# Antibody Fv variants against ribosomal protein bL19

Target, large ribosomal subunit protein bL19 from Thermosipho melanesiensis: MSMDNLIRIIEKDQVKEVPEFRPGDTVRVYVKFKEGNKERTQAFEGIVISLRGSGVGKTFTVRRIGANGIGVERIFPLYAPIIEKIEVVRRGKVRRAKLYYLRNIRGKVKIKERR

Starting Fv: VH: QVQLQQSGPRLVRPSQTLSLTCAISGDSIKSKYYTWSWIRQSPSRGLEWLGRTYYYSRWINDYAVSVKSRITVNPDTSRNQFTLQLNSVTPEDTALYYCARSDLLFQRFDIWGQGTLVTVSS VL: QSALTQPASVSGSPGQSITISCTGTSSDVGRLLVVSWYQQHPDKAPKVLLYEVNRRPSGVSSRFSGSKSGNTASLTISGLQAEDQADYHCSSFLPSGVFVFGGGTKLTVL

Co-folded model of the target and the binder:
Amino acid sequence: MSMDNLIRIIEKDQVKEVPEFRPGDTVRVYVKFKEGNKERTQAFEGIVISLRGSGVGKTFTVRRIGANGIGVERIFPLYAPIIEKIEVVRRGKVRRAKLYYLRNIRGKVKIKERR
Amino acid sequence: QVQLQQSGPRLVRPSQTLSLTCAISGDSIKSKYYTWSWIRQSPSRGLEWLGRTYYYSRWINDYAVSVKSRITVNPDTSRNQFTLQLNSVTPEDTALYYCARSDLLFQRFDIWGQGTLVTVSS
Amino acid sequence: QSALTQPASVSGSPGQSITISCTGTSSDVGRLLVVSWYQQHPDKAPKVLLYEVNRRPSGVSSRFSGSKSGNTASLTISGLQAEDQADYHCSSFLPSGVFVFGGGTKLTVL
Repeated sequence: MSMDNLIRIIEKDQVKEVPEFRPGDTVRVYVKFKEGNKERTQAFEGIVISLRGSGVGKTFTVRRIGANGIGVERIFPLYAPIIEKIEVVRRGKVRRAKLYYLRNIRGKVKIKERR
Repeated sequence: QVQLQQSGPRLVRPSQTLSLTCAISGDSIKSKYYTWSWIRQSPSRGLEWLGRTYYYSRWINDYAVSVKSRITVNPDTSRNQFTLQLNSVTPEDTALYYCARSDLLFQRFDIWGQGTLVTVSS
Repeated sequence: QSALTQPASVSGSPGQSITISCTGTSSDVGRLLVVSWYQQHPDKAPKVLLYEVNRRPSGVSSRFSGSKSGNTASLTISGLQAEDQADYHCSSFLPSGVFVFGGGTKLTVL
């Protein structure tokens, strides 16, 4: 299931604009969370390493390199109510649909940009 | 303070439907932050996640492959509770059943019910 | 079915450090992308101990730490105390939208 089909699956009642993105792209995911009684928004930015499933059950996995070079992965349901916005920061050119091998790469990941 | 209170019968005969209820206090079942799961525990299998429900525009369900053909997790917004229905049970479904809350951001089970031991036997 | 492999038991003496492993068993199930650990005392529900590999909820002692390398996650308990005697379970959330648990590890404090 390609990312191109996600826009066509969006439900009428709670349509959020979900940008078209695919594995290798760098995205910034703005998520809501609670801090005490307050609702806050944080960004999680990283490379999309997989998309899985279809329809409302679709998920995407984002890998970010932390300050110490240690990777952090999060799996988001694409239509999770905590997601406020997804921005495509950079479009990456890759040959694989699943980029789990990036977990084994030390240092900066080299992915060529696509238009 | 969020609490999960379980109820339901403790003895079920083979081939019947196991049905358990989890009542939520201190939070809404429609919370955008959380999902609502059933998890069971047995000596032979350890902890086994069965399924969950959560609300985004409509109710979304995810089920473990091992029980997908037999399980339904139903939300009830008016009572702020959710149920487990497991059809066609066998003695291998004998287990300690928990309901649990997980958050969508971290995918961790941070609130658990008290547990209900369900025995499947004639 | 345990998709994640844990030792059945471990033991240690008060004051020692012990480590409990959690190893994936297949590429789809054993990726260990999102890992949590749970502590369970007898006749009690599990309690989240660590999430996102090594993050501690409020109220969890810094004696509990976590790490991950390849397809193996580890829970380390330093300064072992009698109250640490319990069962320990690892879990992972998978891209398929499901959770899996390890078989559990019984920790005995000698």

The starting heavy chain lay against target V31, F33, P81 and I82, a nonpolar patch bordered by K32, K34 and E39. The light chain covered the target strand carrying E73, R74 and I75 and reached the helix carrying Y100 and R103.

Numbering is sequential along each chain. All structures were modeled, so every effect on binding is a prediction, not a measurement.

## 1. Heavy-chain I60, light-chain F93 and P95

Heavy-chain I60→L with light-chain F93→L/P95→D ranked level with the start, which remained the incumbent. The leucines preserved contact with target V56 and I75, respectively. The aspartate traded proline's contacts with target R52, T59 and I75 for hydrogen bonds to S50, T61 and Y100, possibly an even exchange.

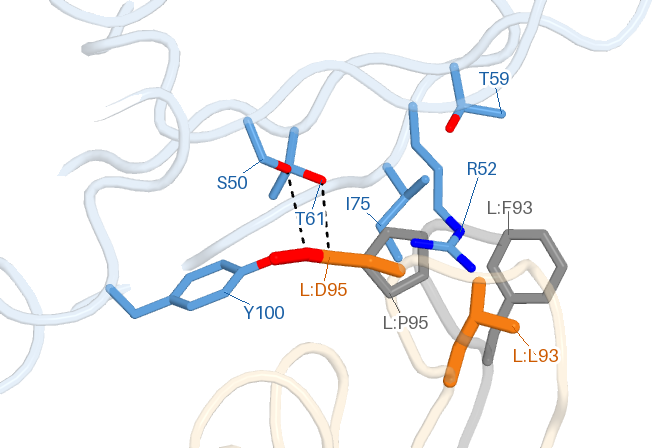
Light-chain F93→L/P95→D near target T61, I75 and Y100, with old side chains gray, new ones orange and target residues blue. In every panel, a dashed line is a polar contact in that particular model; some don't hold up in repeat predictions, and the text doesn't count them.

## 2. Light-chain V34 and P95

Light-chain V34→R/P95→D ranked higher and became the incumbent. In a shifted pose, the arginine still touched target I75 and added a salt bridge to E73, while the aspartate paired with target R103. Each also sat near a like charge, but the attractions plausibly outweighed that cost.

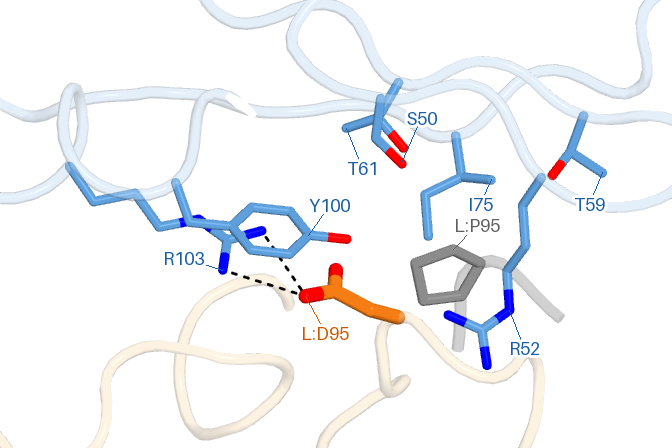
Light-chain P95→D with target R52, I75, Y100 and R103.

## 3. Heavy-chain L105, light-chain R34

Predicted affinity held steady with heavy-chain L105→I and light-chain R34→V, and neither was kept. The isoleucine exchanged target V31 and F33 for R74 and I82. The light-chain bridges to target E73 and R103 disappeared, while heavy-chain K32 regained a bridge to target E39, perhaps compensating.

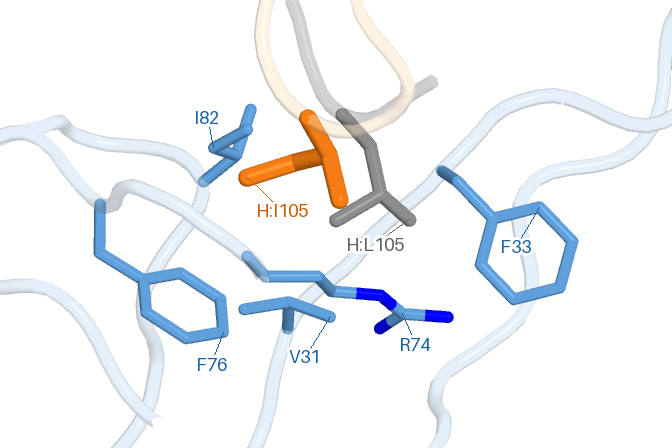
Heavy-chain L105→I among target V31, F33, R74, F76 and I82.

## 4. Heavy-chain S57 and L104, light-chain E52

With heavy-chain S57→T/L104→Y and light-chain E52→N, predicted affinity fell sharply. The mutant could not be placed reliably on the target. In the incumbent, light-chain E52 paired with target R74 and heavy-chain L104 rested on target P77, so lost charge or added bulk could have been responsible.

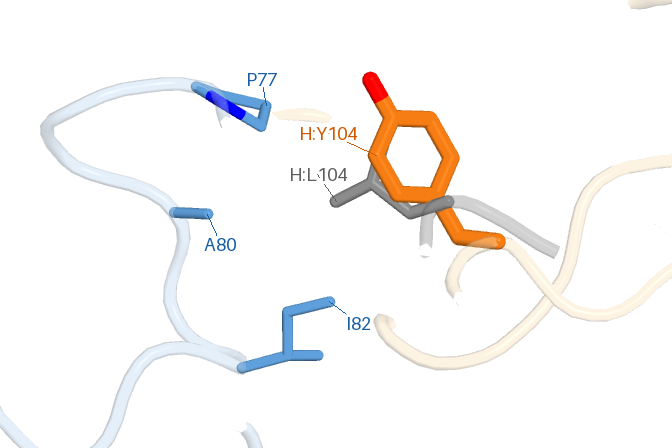
Heavy-chain L104→Y beside target P77, A80 and I82.

## 5. Light-chain L33 and R34

Light-chain L33→Y/R34→Y had a negative predicted effect. Light-chain Y33 hydrogen-bonded to target E73 and R103, and its neighboring tyrosine to the backbone of target I75. These additions apparently did not repay the loss of the salt bridge to target E73 and of heavy-chain contacts with target V31, V56 and Y79.

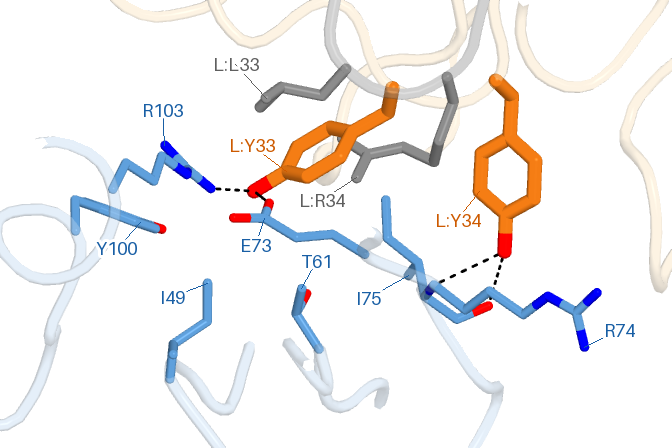
Light-chain L33→Y/R34→Y near target E73, R74, I75 and R103.

## 6. Light-chain R34, E52 and D95

The light-chain R34→I/E52→Y/D95→W mutant ranked far lower. Its binding geometry was uncertain, but the replaced residues had formed salt bridges with target E73, R74 and R103. Bulky neutral side chains probably suited this charged surface poorly.

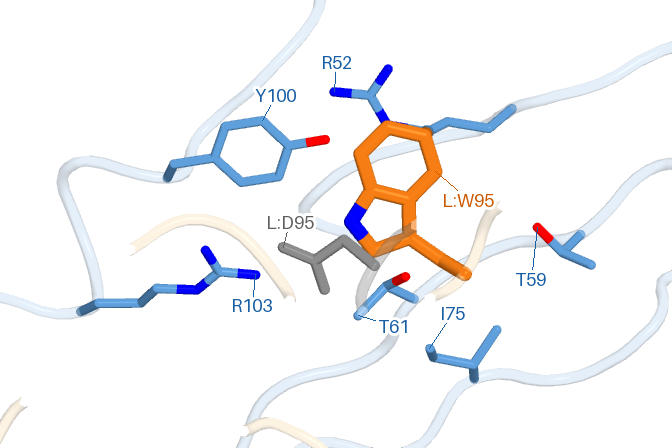
Light-chain D95→W with target R52, I75, Y100 and R103.

## 7. Heavy-chain I60, light-chain D28 and G30

Heavy-chain I60→K with light-chain D28→Y/G30→Q had a neutral predicted effect, and the incumbent stayed. The lysine hydrogen-bonded to the backbone of target V56 as heavy-chain Y56 lost its own bond there. Neither new light-chain residue engaged the target consistently.

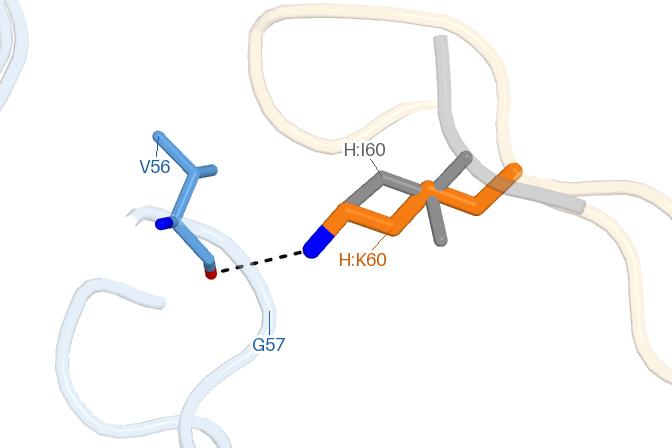
Heavy-chain I60→K beside target V56 and G57.

## 8. Heavy-chain S57, light-chain E52

For heavy-chain S57→N with light-chain E52→W, the predicted effect was strongly negative. No dependable complex emerged. The serine had made no stable contact, making loss of the glutamate's bridge to target R74 the likelier cause. Asparagine, tyrosine and tryptophan at light-chain 52 had all accompanied steep falls, though never as single mutations.

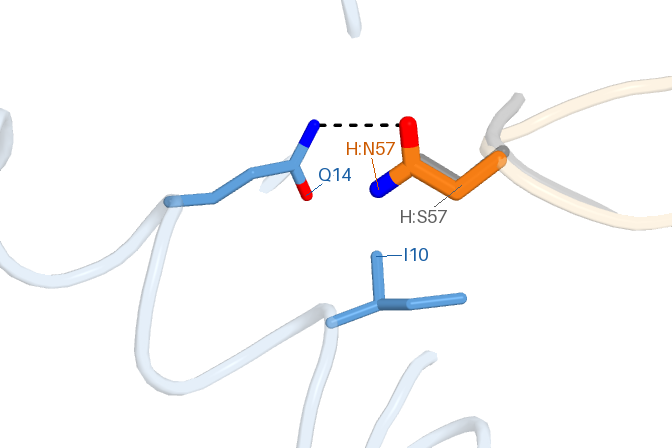
Heavy-chain S57→N near target I10 and Q14.

## 9. Heavy-chain F106, light-chain S96

With heavy-chain F106→Y and light-chain S96→E, predicted affinity rose, and both entered the incumbent. The ring left target F33, stayed against R74 and, now carrying a hydroxyl, hydrogen-bonded to Q42. Heavy-chain K32 also recovered its bridge to target E39. Like the serine before it, the glutamate only grazed target R52, suggesting that the tyrosine mattered more.

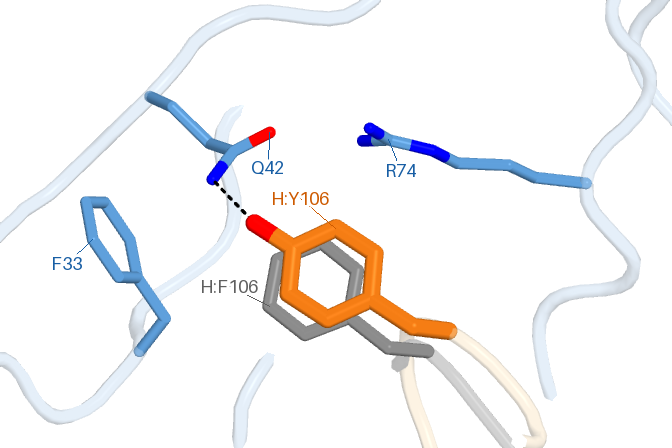
Heavy-chain F106→Y with target F33, Q42 and R74.

## 10. Heavy-chain K32, Y33 and Y56

Heavy-chain K32→D/Y33→W/Y56→K ranked far below the incumbent, with no trustworthy placement. The old lysine had paired with target E39, which aspartate might repel. Heavy-chain Y33 had hydrogen-bonded to that same glutamate, and heavy-chain Y56 had covered target P77, A80 and P81, a nonpolar surface probably ill suited to lysine.

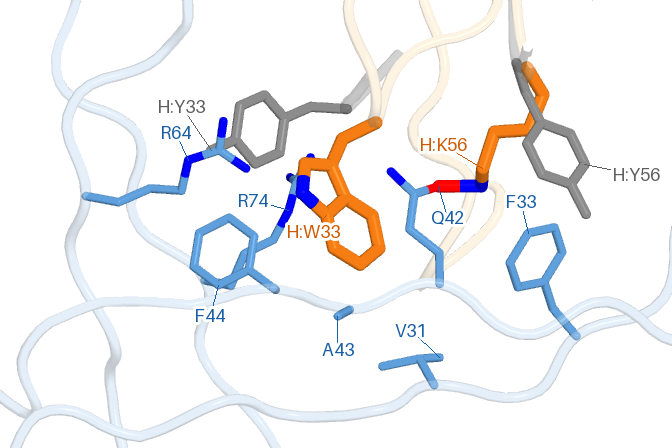
Heavy-chain Y33→W/Y56→K near target F33, F44 and R74, with the old binder superposed on the new pose.

## 11. Heavy-chain Y56 and L105, light-chain E96

Heavy-chain Y56→I/L105→M with light-chain E96→S had a positive predicted effect and became the incumbent. The isoleucine retained target P77 and A80, gave up P81 and added V56 and Y79, perhaps fitting these loops better than a flat ring. The methionine kept only target V31, losing F33 and R74, so its contacts offered no explanation. The restored serine remained marginal at target R52.

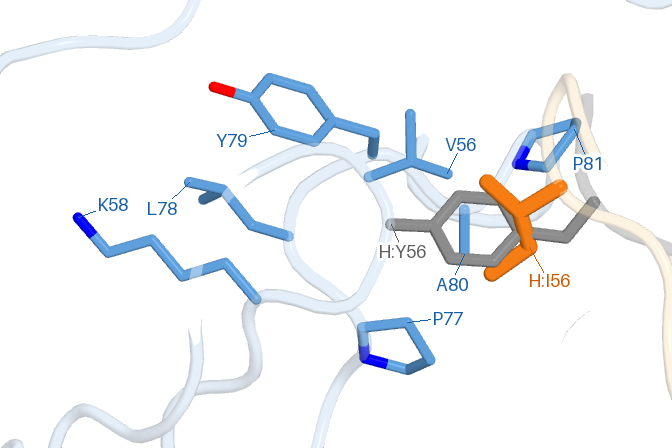
Heavy-chain Y56→I among target V56, P77, Y79 and A80.

## 12. Heavy-chain Y33 and R58

After heavy-chain Y33→R/R58→I, predicted affinity fell steeply. The new contacts were too uncertain to interpret. The tyrosine had lain against target F33, K34 and I82 while hydrogen-bonding to E39, and heavy-chain R58 had touched target V56. Losing the ring and putting a positive charge near target K34 was a plausible cause.

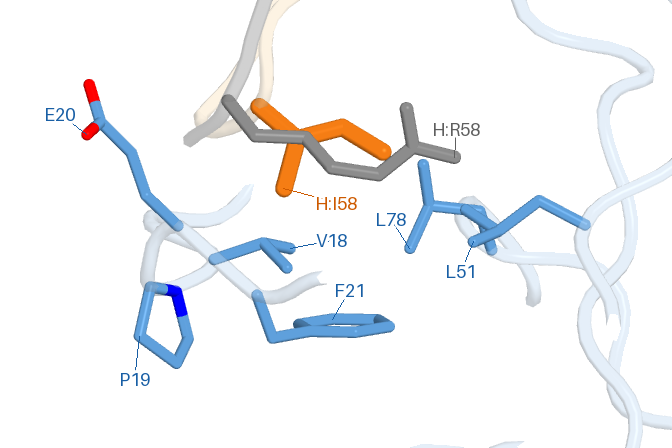
Heavy-chain R58→I near target V18, F21 and L78, with the old binder superposed on the new pose.

## 13. Heavy-chain R58, light-chain R34 and D95

Heavy-chain R58→K with light-chain R34→V/D95→P ranked lower. The lysine maintained contact with target V56. Both restored light-chain residues touched target I75, but the bridges to E73 and R103 were gone. This mirrored mutant 2 and supported the value of the charged pair.

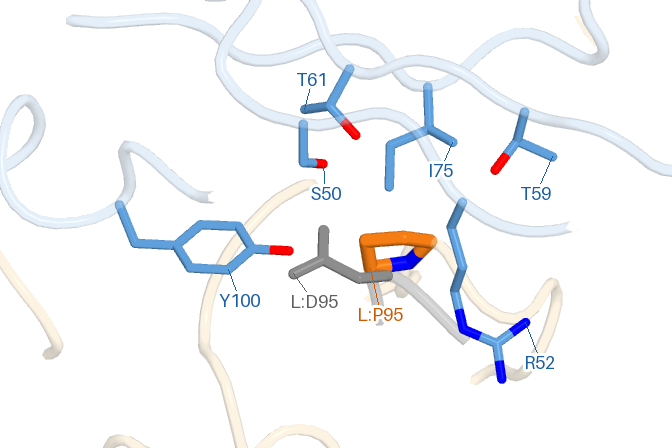
Light-chain D95→P near target R52, T59 and I75, with the old binder superposed on the new pose.

## 14. Light-chain L33 and S96

Light-chain L33→E/S96→W left the ranking essentially unchanged and was not retained. The glutamate formed a salt bridge with target R103, and the tryptophan settled against target R52. Nearby target E73 may have offset the attraction, and light-chain D95 already supplied a partner for target R103.

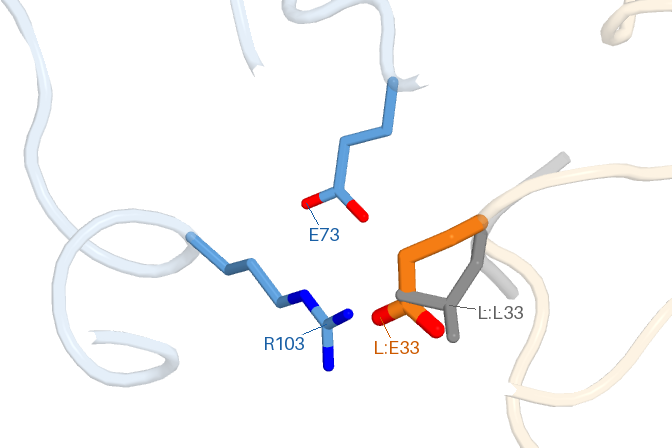
Light-chain L33→E with target E73 and R103.

## 15. Heavy-chain K32 and S57, light-chain R31

Heavy-chain K32→W/S57→V with light-chain R31→Q ranked alongside the incumbent without replacing it. The tryptophan spread across target K32, F33, K34, E39, P81 and I82, the valine met target Q14 and V56, and the glutamine hydrogen-bonded to target N104. These gains may have been canceled as target E39 lost both its salt bridge and its hydrogen bond with heavy-chain Y33.

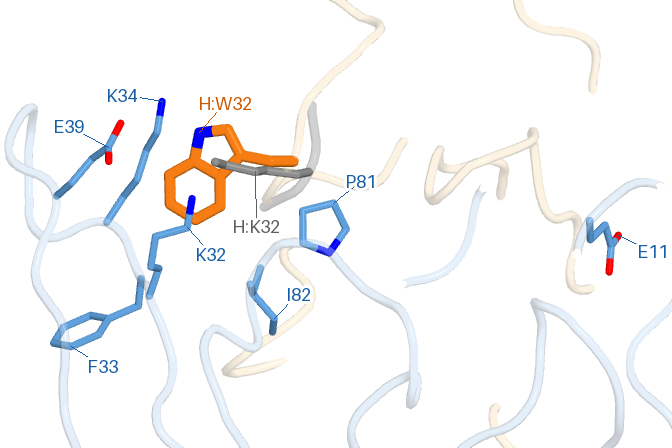
Heavy-chain K32→W against target F33, K34, E39, P81 and I82.

## Final design

Mutant 11 was the best overall, ranking far above the start with a confidently predicted interface. It carried heavy-chain Y56→I/L105→M/F106→Y and light-chain V34→R/P95→D.

Final Fv: VH: QVQLQQSGPRLVRPSQTLSLTCAISGDSIKSKYYTWSWIRQSPSRGLEWLGRTYYISRWINDYAVSVKSRITVNPDTSRNQFTLQLNSVTPEDTALYYCARSDLMYQRFDIWGQGTLVTVSS VL: QSALTQPASVSGSPGQSITISCTGTSSDVGRLLRVSWYQQHPDKAPKVLLYEVNRRPSGVSSRFSGSKSGNTASLTISGLQAEDQADYHCSSFLDSGVFVFGGGTKLTVL

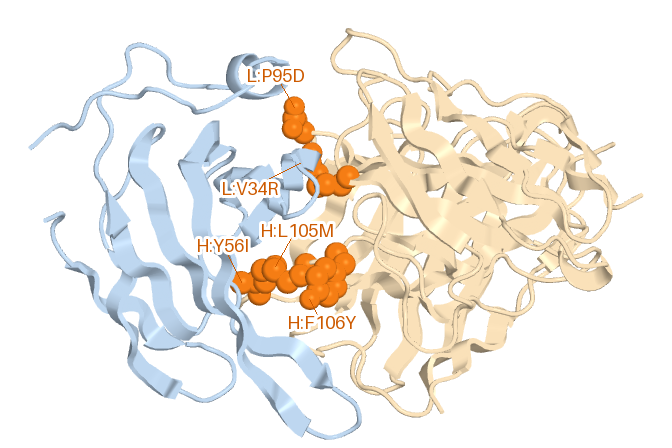
The final complex, with the target pale blue, the binder pale orange and side chains that differ from the start as orange spheres.

On the light chain, the predictions favored complementary charges: arginine at 34 for target E73, glutamate at 52 for target R74 and aspartate at 95 for target R103. The evidence for light-chain 34 and 95 applied to the pair. Beside them, light-chain F93 provided nonpolar cover for target I75.

On the heavy chain, they favored mostly hydrophobic side chains: isoleucine at 56 against target V56, P77, Y79 and A80, leucine at 104 against target P77 and I82, and methionine at 105 against target V31. Tyrosine suited heavy-chain 33, where it combined ring contact with a hydrogen bond to target E39. It also suited heavy-chain 106 beside target R74, although its bond to target Q42 did not persist.

The predictions argued against replacing light-chain E52 or heavy-chain Y33. Every mutant that did so ranked far lower, though each carried other mutations. They also gave no reason to trade salt bridges for larger aromatic side chains, which could broaden contact without raising predicted affinity.